# Nanobody design against a bacterial DUF5615 domain-containing protein

Target, a bacterial DUF5615 domain-containing protein: MKLLADENIDKPIVARLRVDGHIVFYVAEIGPGLPDNKVIELSNKEEALLLTADKDFGELVFRQSLIMQGVILIRLAGLPSGYKAELVSKVIKEHI

Starting nanobody, numbered sequentially rather than by an antibody scheme: EVQLVESGGGLVQAGGSLRLSCVASGITSGLDFMAWYRQPPGNERDWVATIFDDSLNYADSVKGRFTVSRDNAKNTLYLQMNSLEPEDTATYYCWDIREQIWGQGTLVTVSS

Predicted structure:
Amino acid sequence: MKLLADENIDKPIVARLRVDGHIVFYVAEIGPGLPDNKVIELSNKEEALLLTADKDFGELVFRQSLIMQGVILIRLAGLPSGYKAELVSKVIKEHI
Amino acid sequence: EVQLVESGGGLVQAGGSLRLSCVASGITSGLDFMAWYRQPPGNERDWVATIFDDSLNYADSVKGRFTVSRDNAKNTLYLQMNSLEPEDTATYYCWDIREQIWGQGTLVTVSS
């Protein structure tokens, strides 16, 4: 599936999702510091599911249906990065 | 299968200009989601610029000096580099973001 990982998503999560066979557009690789409106535009244009760790941004996108493919809000701060990557991998598989 | 080949690198004096080319073959979606990266000697790759549809985004270090353009008839992405500084010395890569494909790079050396 296509995913857009916001800049606040840890690199190991992106790496795991790519190993799983997903197409991941990572904001940190595309344009560091892109504003939220550009992230929304990119996600819709590429028909990608948004993956973000920013609670306020994630909730706004969800409540106002700003992204057609939807959004997954990740709130896993404090967990080891490998553990976070495994959990996110499972959630993405169940969403399909 | 997408392939990217960069060219136009070389030795240039500080204050000079170069235009890099990235020729794409096997592209089916056009040159509308592409980036330029550079790798200074002994360092990691740094983001330079991205073209997404009609939007252009530049790293602060190159804003006003570098310009991205494309020629769809030639399947070529360009990086016009003006007012070059020794800090711009690097191997420059183009990246097809949608296809996740990198070019092989072209070396730019800026002498003082």

All complexes were modeled, and the binding outcomes are predictions from those models, not measurements.

1. With F33Y + T50L, predicted association with the target deteriorated sharply relative to the starting design, the first reference. F33 in CDR1 had rested against target F25, I30, L42 and E46, while T50 in CDR2 had touched target I30 and hydrogen-bonded to its backbone. Leucine's side chain cannot make that bond, but the mutant could not be placed reliably, and neither change could be singled out.

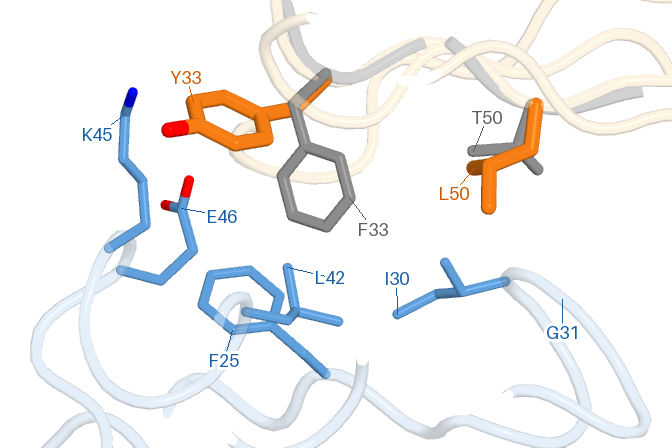
F33Y + T50L laid onto the reference pose near target F25, I30, L42 and E46, with old side chains gray, new ones orange and target residues blue. Dashes in these pictures mark polar contacts in a single prediction; only those that persist from model to model count as bonds in the text.

2. Scoring F33L + I97V suggested poorer binding. Of the target partners of F33, the binder's L33 kept only F25. In CDR3, I97 had lain against target F25 and I30, whereas V97 only grazed target I23 and V24. Binder S55 also lost its hydrogen bond to target K38. Shrinking both side chains may have left their shared hydrophobic patch poorly covered.

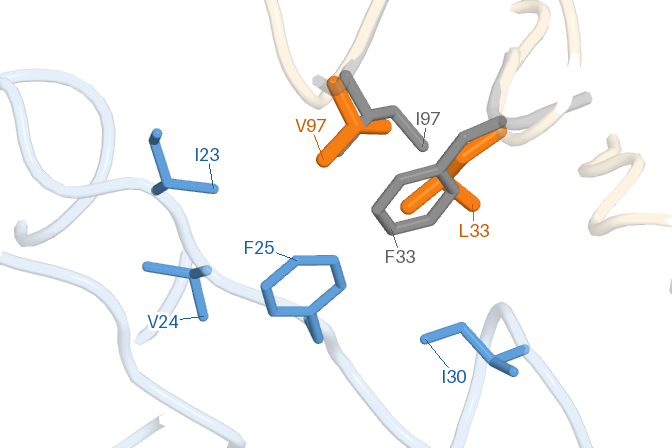
F33L + I97V near target I23, V24, F25 and I30, with the reference laid onto the new pose.

3. F33L + D53G yielded a binder predicted to be about equivalent to the reference, which was retained. This time L33 met target L42 and E46. Glycine in CDR2 gave up the salt bridge from D53 to target K45 and scarcely reached that lysine. Either both changes cost little or their effects offset each other.

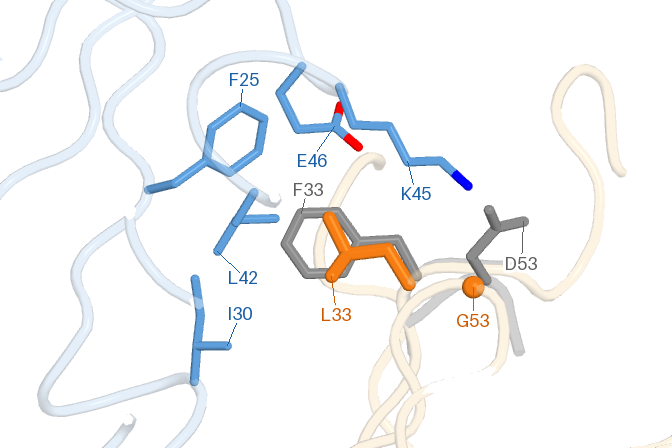
F33L + D53G with target F25, I30, L42, K45 and E46.

4. F52R + W95S was worth a look, because it impaired predicted binding. F52 in CDR2 had leaned on target L42 and K45, and W95 in CDR3 on target E29. Two aromatic surfaces were removed and a positive charge was introduced near a target lysine, but without a dependable model of the complex the cause remained open.

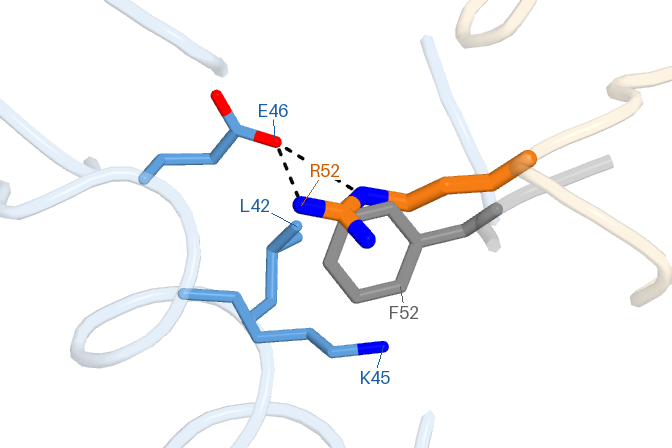
F52R beside target L42, K45 and E46.

5. One change was made to the binder: D53Y. The predicted outcome was an improvement, and this mutant became the reference. Tyrosine stayed against target K45 but gave up the aspartate's salt bridge. A broad ring along the lysine's hydrocarbon stem may be worth more here than a charge pair, which must compete with water.

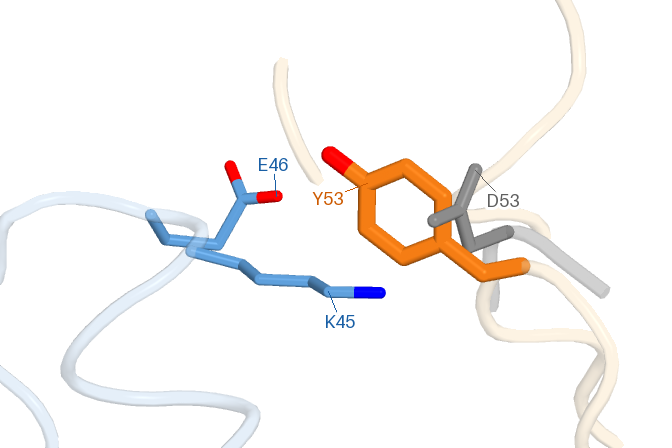
D53Y beside target K45 and E46.

6. With R98S, modeled association deteriorated greatly. R98 in CDR3 had formed a salt bridge with target E46, which a short, neutral serine cannot replace, and the mutant had no trustworthy placement on the target. Unlike the salt bridge at binder position 53, this one appeared to be important.

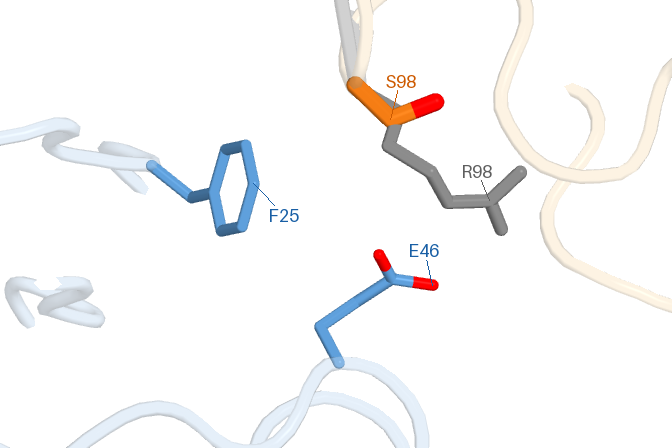
R98S laid onto the reference pose near target F25 and E46.

7. Scoring Y53L suggested much poorer binding. Y53 had lain against target K45, while the leucine mutant gave no reliable complex to inspect. Since aspartate had been workable here and tyrosine better, hydrophobicity alone seemed insufficient. Tyrosine's flat shape or its hydroxyl may suit this charged part of the target.

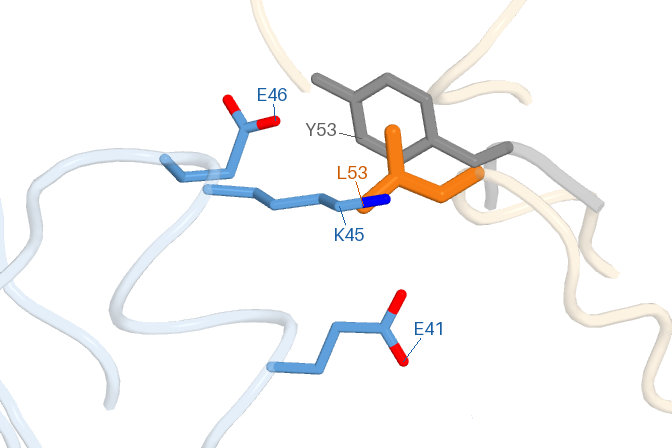
Y53L laid onto the reference pose near target E41, K45 and E46.

8. S55R + W95A yielded a binder predicted to be looser. In CDR2, the hydrogen bond from S55 to target K38 gave way to an arginine that merely brushed target I30, G31 and L34. W95 had covered target E29, but A95 found no steady partner. The binder shifted, and its framework residues Y37 and W47 lost their hydrogen bonds to the target backbone, although new contacts formed with target E29. Either charge repulsion near target K38 or the missing ring could have contributed.

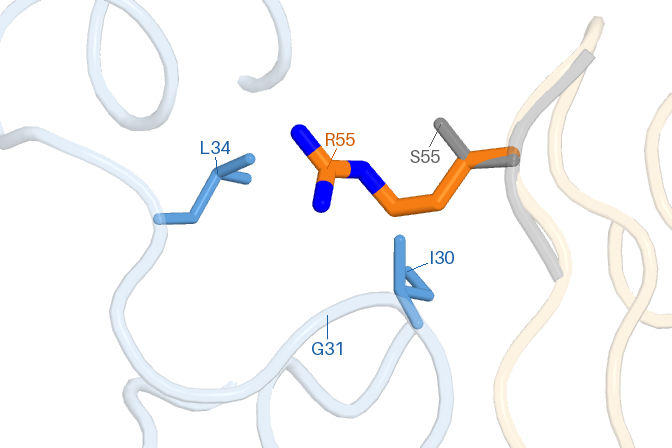
S55R near target I30, G31 and L34, with the reference laid onto the new pose.

9. F33L + S55D merited a look, because it improved predicted binding, and both changes entered the reference. D55 replaced the serine's hydrogen bond to target K38 with a salt bridge, despite lying near the like-charged target E41. L33 kept target L42 and E46 but released F25 and I30. Binder F52 traded target E41 and K45 for L34 and K38, and binder Y53 gained target E41. The new charge pair is a plausible reason for the gain, though neither change was tested alone.

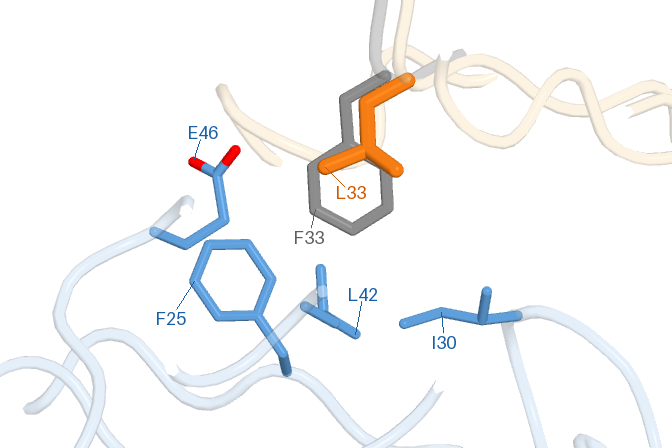
F33L among target F25, I30, L42 and E46.

10. Two changes were made in CDR2: F52I + N57Y. The computed outcome was an improvement, and the mutant became the reference. N57 had hardly reached target K38, whereas Y57 settled against both L34 and K38. At binder position 52, contact moved from target L34, K38 and L42 to I30 and L34, and binder D55 now also pressed against target K38. The changes may have been complementary, with tyrosine covering surface that phenylalanine had vacated.

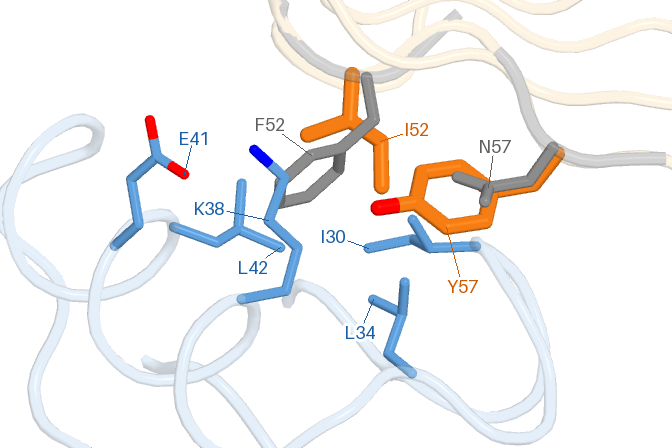
F52I + N57Y with target I30, L34, K38, E41 and L42.

11. With Y53D + Y57N, predicted association fell steeply. By now Y53 had been touching target E41, L42 and K45 and hydrogen-bonding to E46. D53 met only target K45, and N57 reduced the tyrosine's contact with target L34 and K38 to a faint touch on L34. Binder D53 and D32 both formed salt bridges with target K45, while binder R98 came near that like charge. The new bridges apparently could not make up for two lost rings.

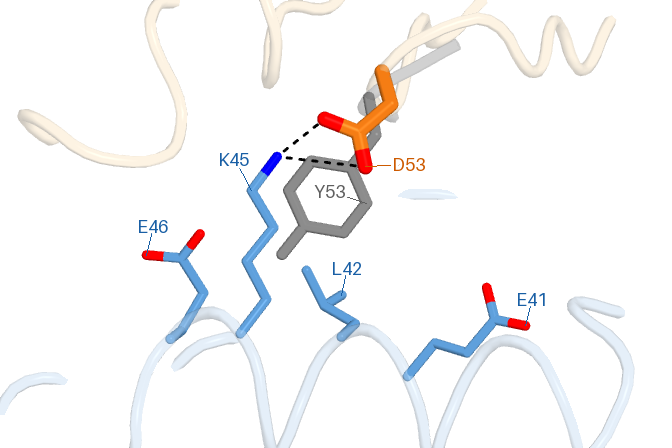
Y53D beside target E41, L42, K45 and E46.

12. Scoring I97L suggested far poorer binding. Leucine kept target I30 but lost F25, which binder L33 picked up. Elsewhere, binder Y53, D55 and R98 lost close packing with target E41, K38 and E46, respectively, although binder Q100 gained a hydrogen bond to target R18. Moving a single side-chain branch seemed to disturb the fit well beyond CDR3.

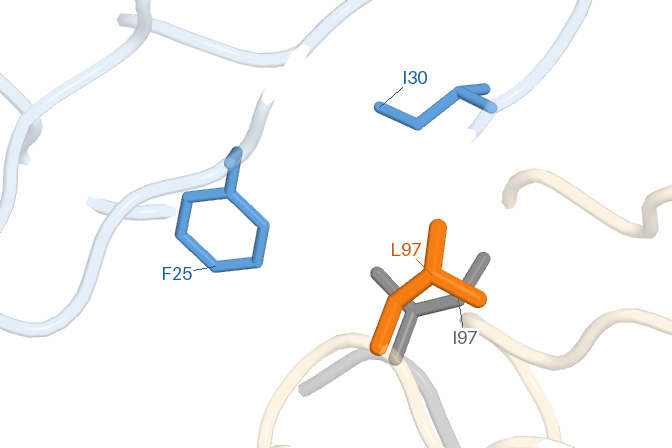
I97L beside target F25 and I30.

13. I52W, applied to the reference, yielded a much looser binder in the prediction. Isoleucine had sat against target I30 and L34, while tryptophan lay on target K38, E41 and L42. Binder L33 lost target L42, and binder Y53 lost both target E41 and L42. The bulky ring probably displaced its neighbors from surface they already covered well.

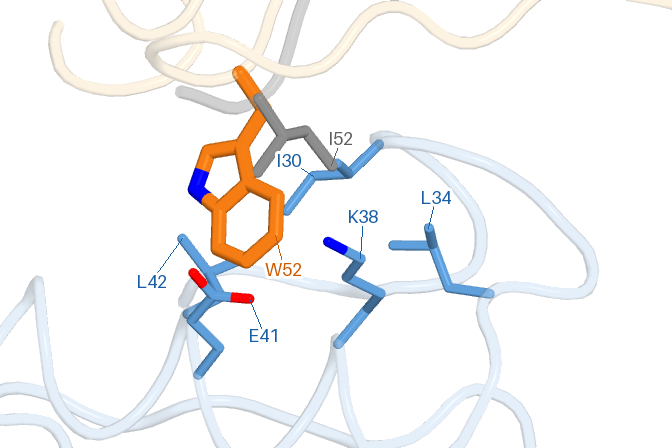
I52W among target I30, L34, K38, E41 and L42.

14. I97L + R98Y deserved a look, because it severely impaired predicted binding. L97 again held target I30 without F25. Y98 lay against target K2, I23 and F25, and the arginine's salt bridge to target E46 was gone. I97L alone had already been very costly, so the effect of R98Y was unclear, but its new contacts brought no rescue.

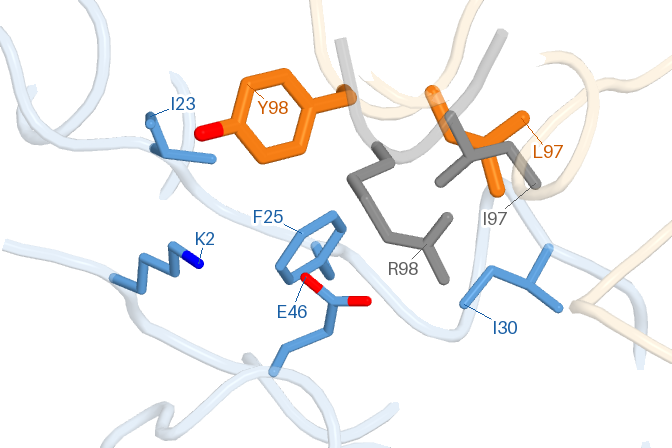
I97L + R98Y with target K2, I23, F25, I30 and E46.

15. One change was made in CDR1: L33I. The predicted outcome was a large decline. Isoleucine kept target E46 but exchanged L42 for F25. Binder Y53 came away from target E41 and L42, and binder D55 lay less closely against target K38. Branching next to the backbone may have kept the binder from seating on the target helix that carries these residues.

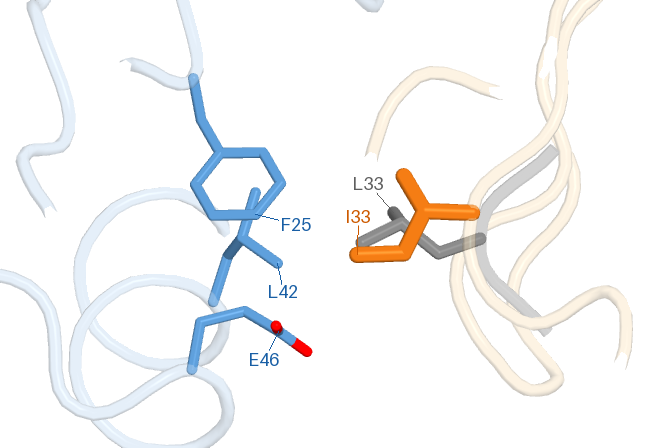
L33I near target F25, L42 and E46.

16. With I52L, modeled association seemed to hold, and the reference stayed as it was. Leucine kept target L34 and reached L42 instead of I30, while binder D55 lost some contact with target K38. Unlike binder positions 33 and 97, this one accepted either isomer, suggesting that moderate size mattered more than branching.

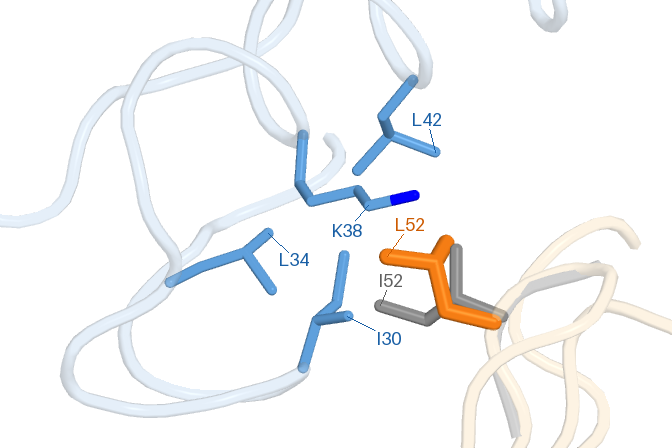
I52L among target I30, L34, K38 and L42.

17. Scoring I97F suggested much weaker binding. Phenylalanine retained target F25 and I30 and added E29, but binder W95 lost its own contact with target E29. Binder Y53 and D55 also lost packing against target E41 and K38. The larger ring may have crowded W95, so reaching target F25 was apparently not enough.

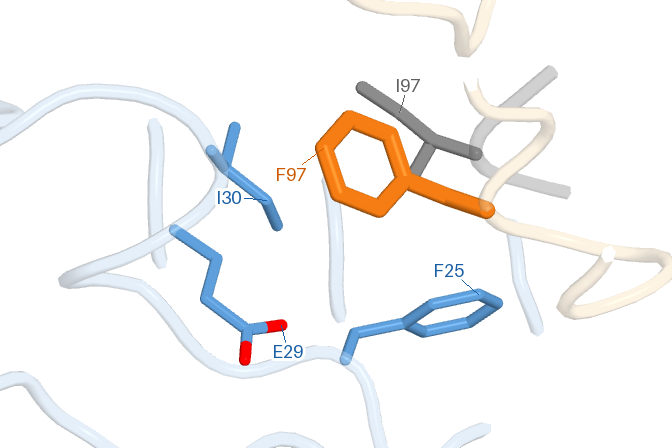
I97F beside target F25, E29 and I30.

18. L33N + Y57N yielded a binder expected to be far looser. L33 had rested on target L42 and E46, and Y57 on target L34 and K38. Small, polar asparagines would probably cover those surfaces poorly, but no convincing complex emerged to show this or to separate the two changes.

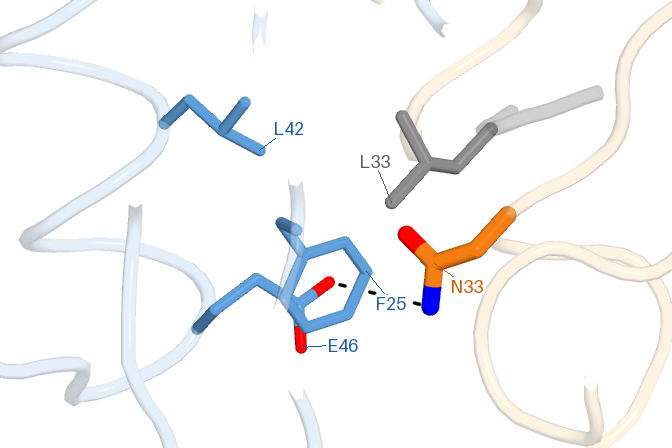
L33N near target F25, L42 and E46.

The best design was mutant 10, which carried F33L + F52I + D53Y + S55D + N57Y. It was predicted to bind far better than the starting nanobody, and its interface was modeled with confidence.

Final sequence: EVQLVESGGGLVQAGGSLRLSCVASGITSGLDLMAWYRQPPGNERDWVATIIYDDLYYADSVKGRFTVSRDNAKNTLYLQMNSLEPEDTATYYCWDIREQIWGQGTLVTVSS

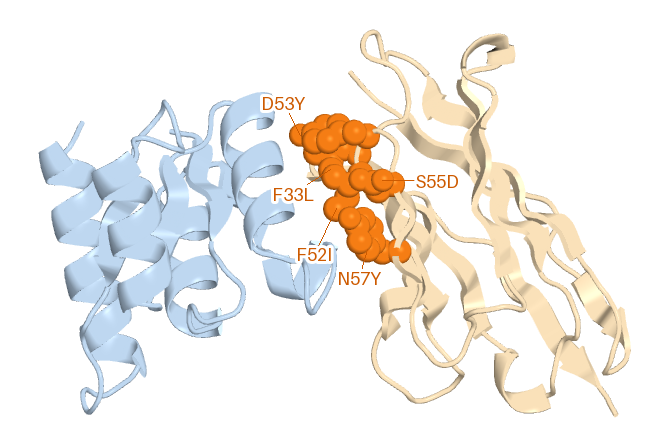
The final complex, with the target pale blue, the binder pale orange and side chains that differ from the start as orange spheres.

Against this target, the predictions favor a CDR2 that covers L34 and the helical face bearing K38, E41, L42, K45 and E46. The clearest gain was tyrosine at binder position 53, lying along target K45 and, in the final model, hydrogen-bonding to E46. Also favored, though each arrived as one of a pair of changes, were aspartate at 55 opposite target K38, tyrosine at 57 over target L34 and K38, and a medium aliphatic residue at 52, where leucine served about as well as isoleucine.

In the other binder loops, the predictions favor leucine at 33 against target L42, isoleucine at 97 across target F25 and I30, and arginine at 98 paired with target E46. Binder W95 on target E29, and binder Y37, W47 and T50 along target E29 to P32, supported the interface, although none was changed on its own. The predictions argue against removing the charge at binder position 98, putting leucine at 53, and introducing tryptophan at 52 or phenylalanine at 97. They also warn against treating leucine and isoleucine as interchangeable at 33 and 97, where the exact shape of the side chain appeared to matter.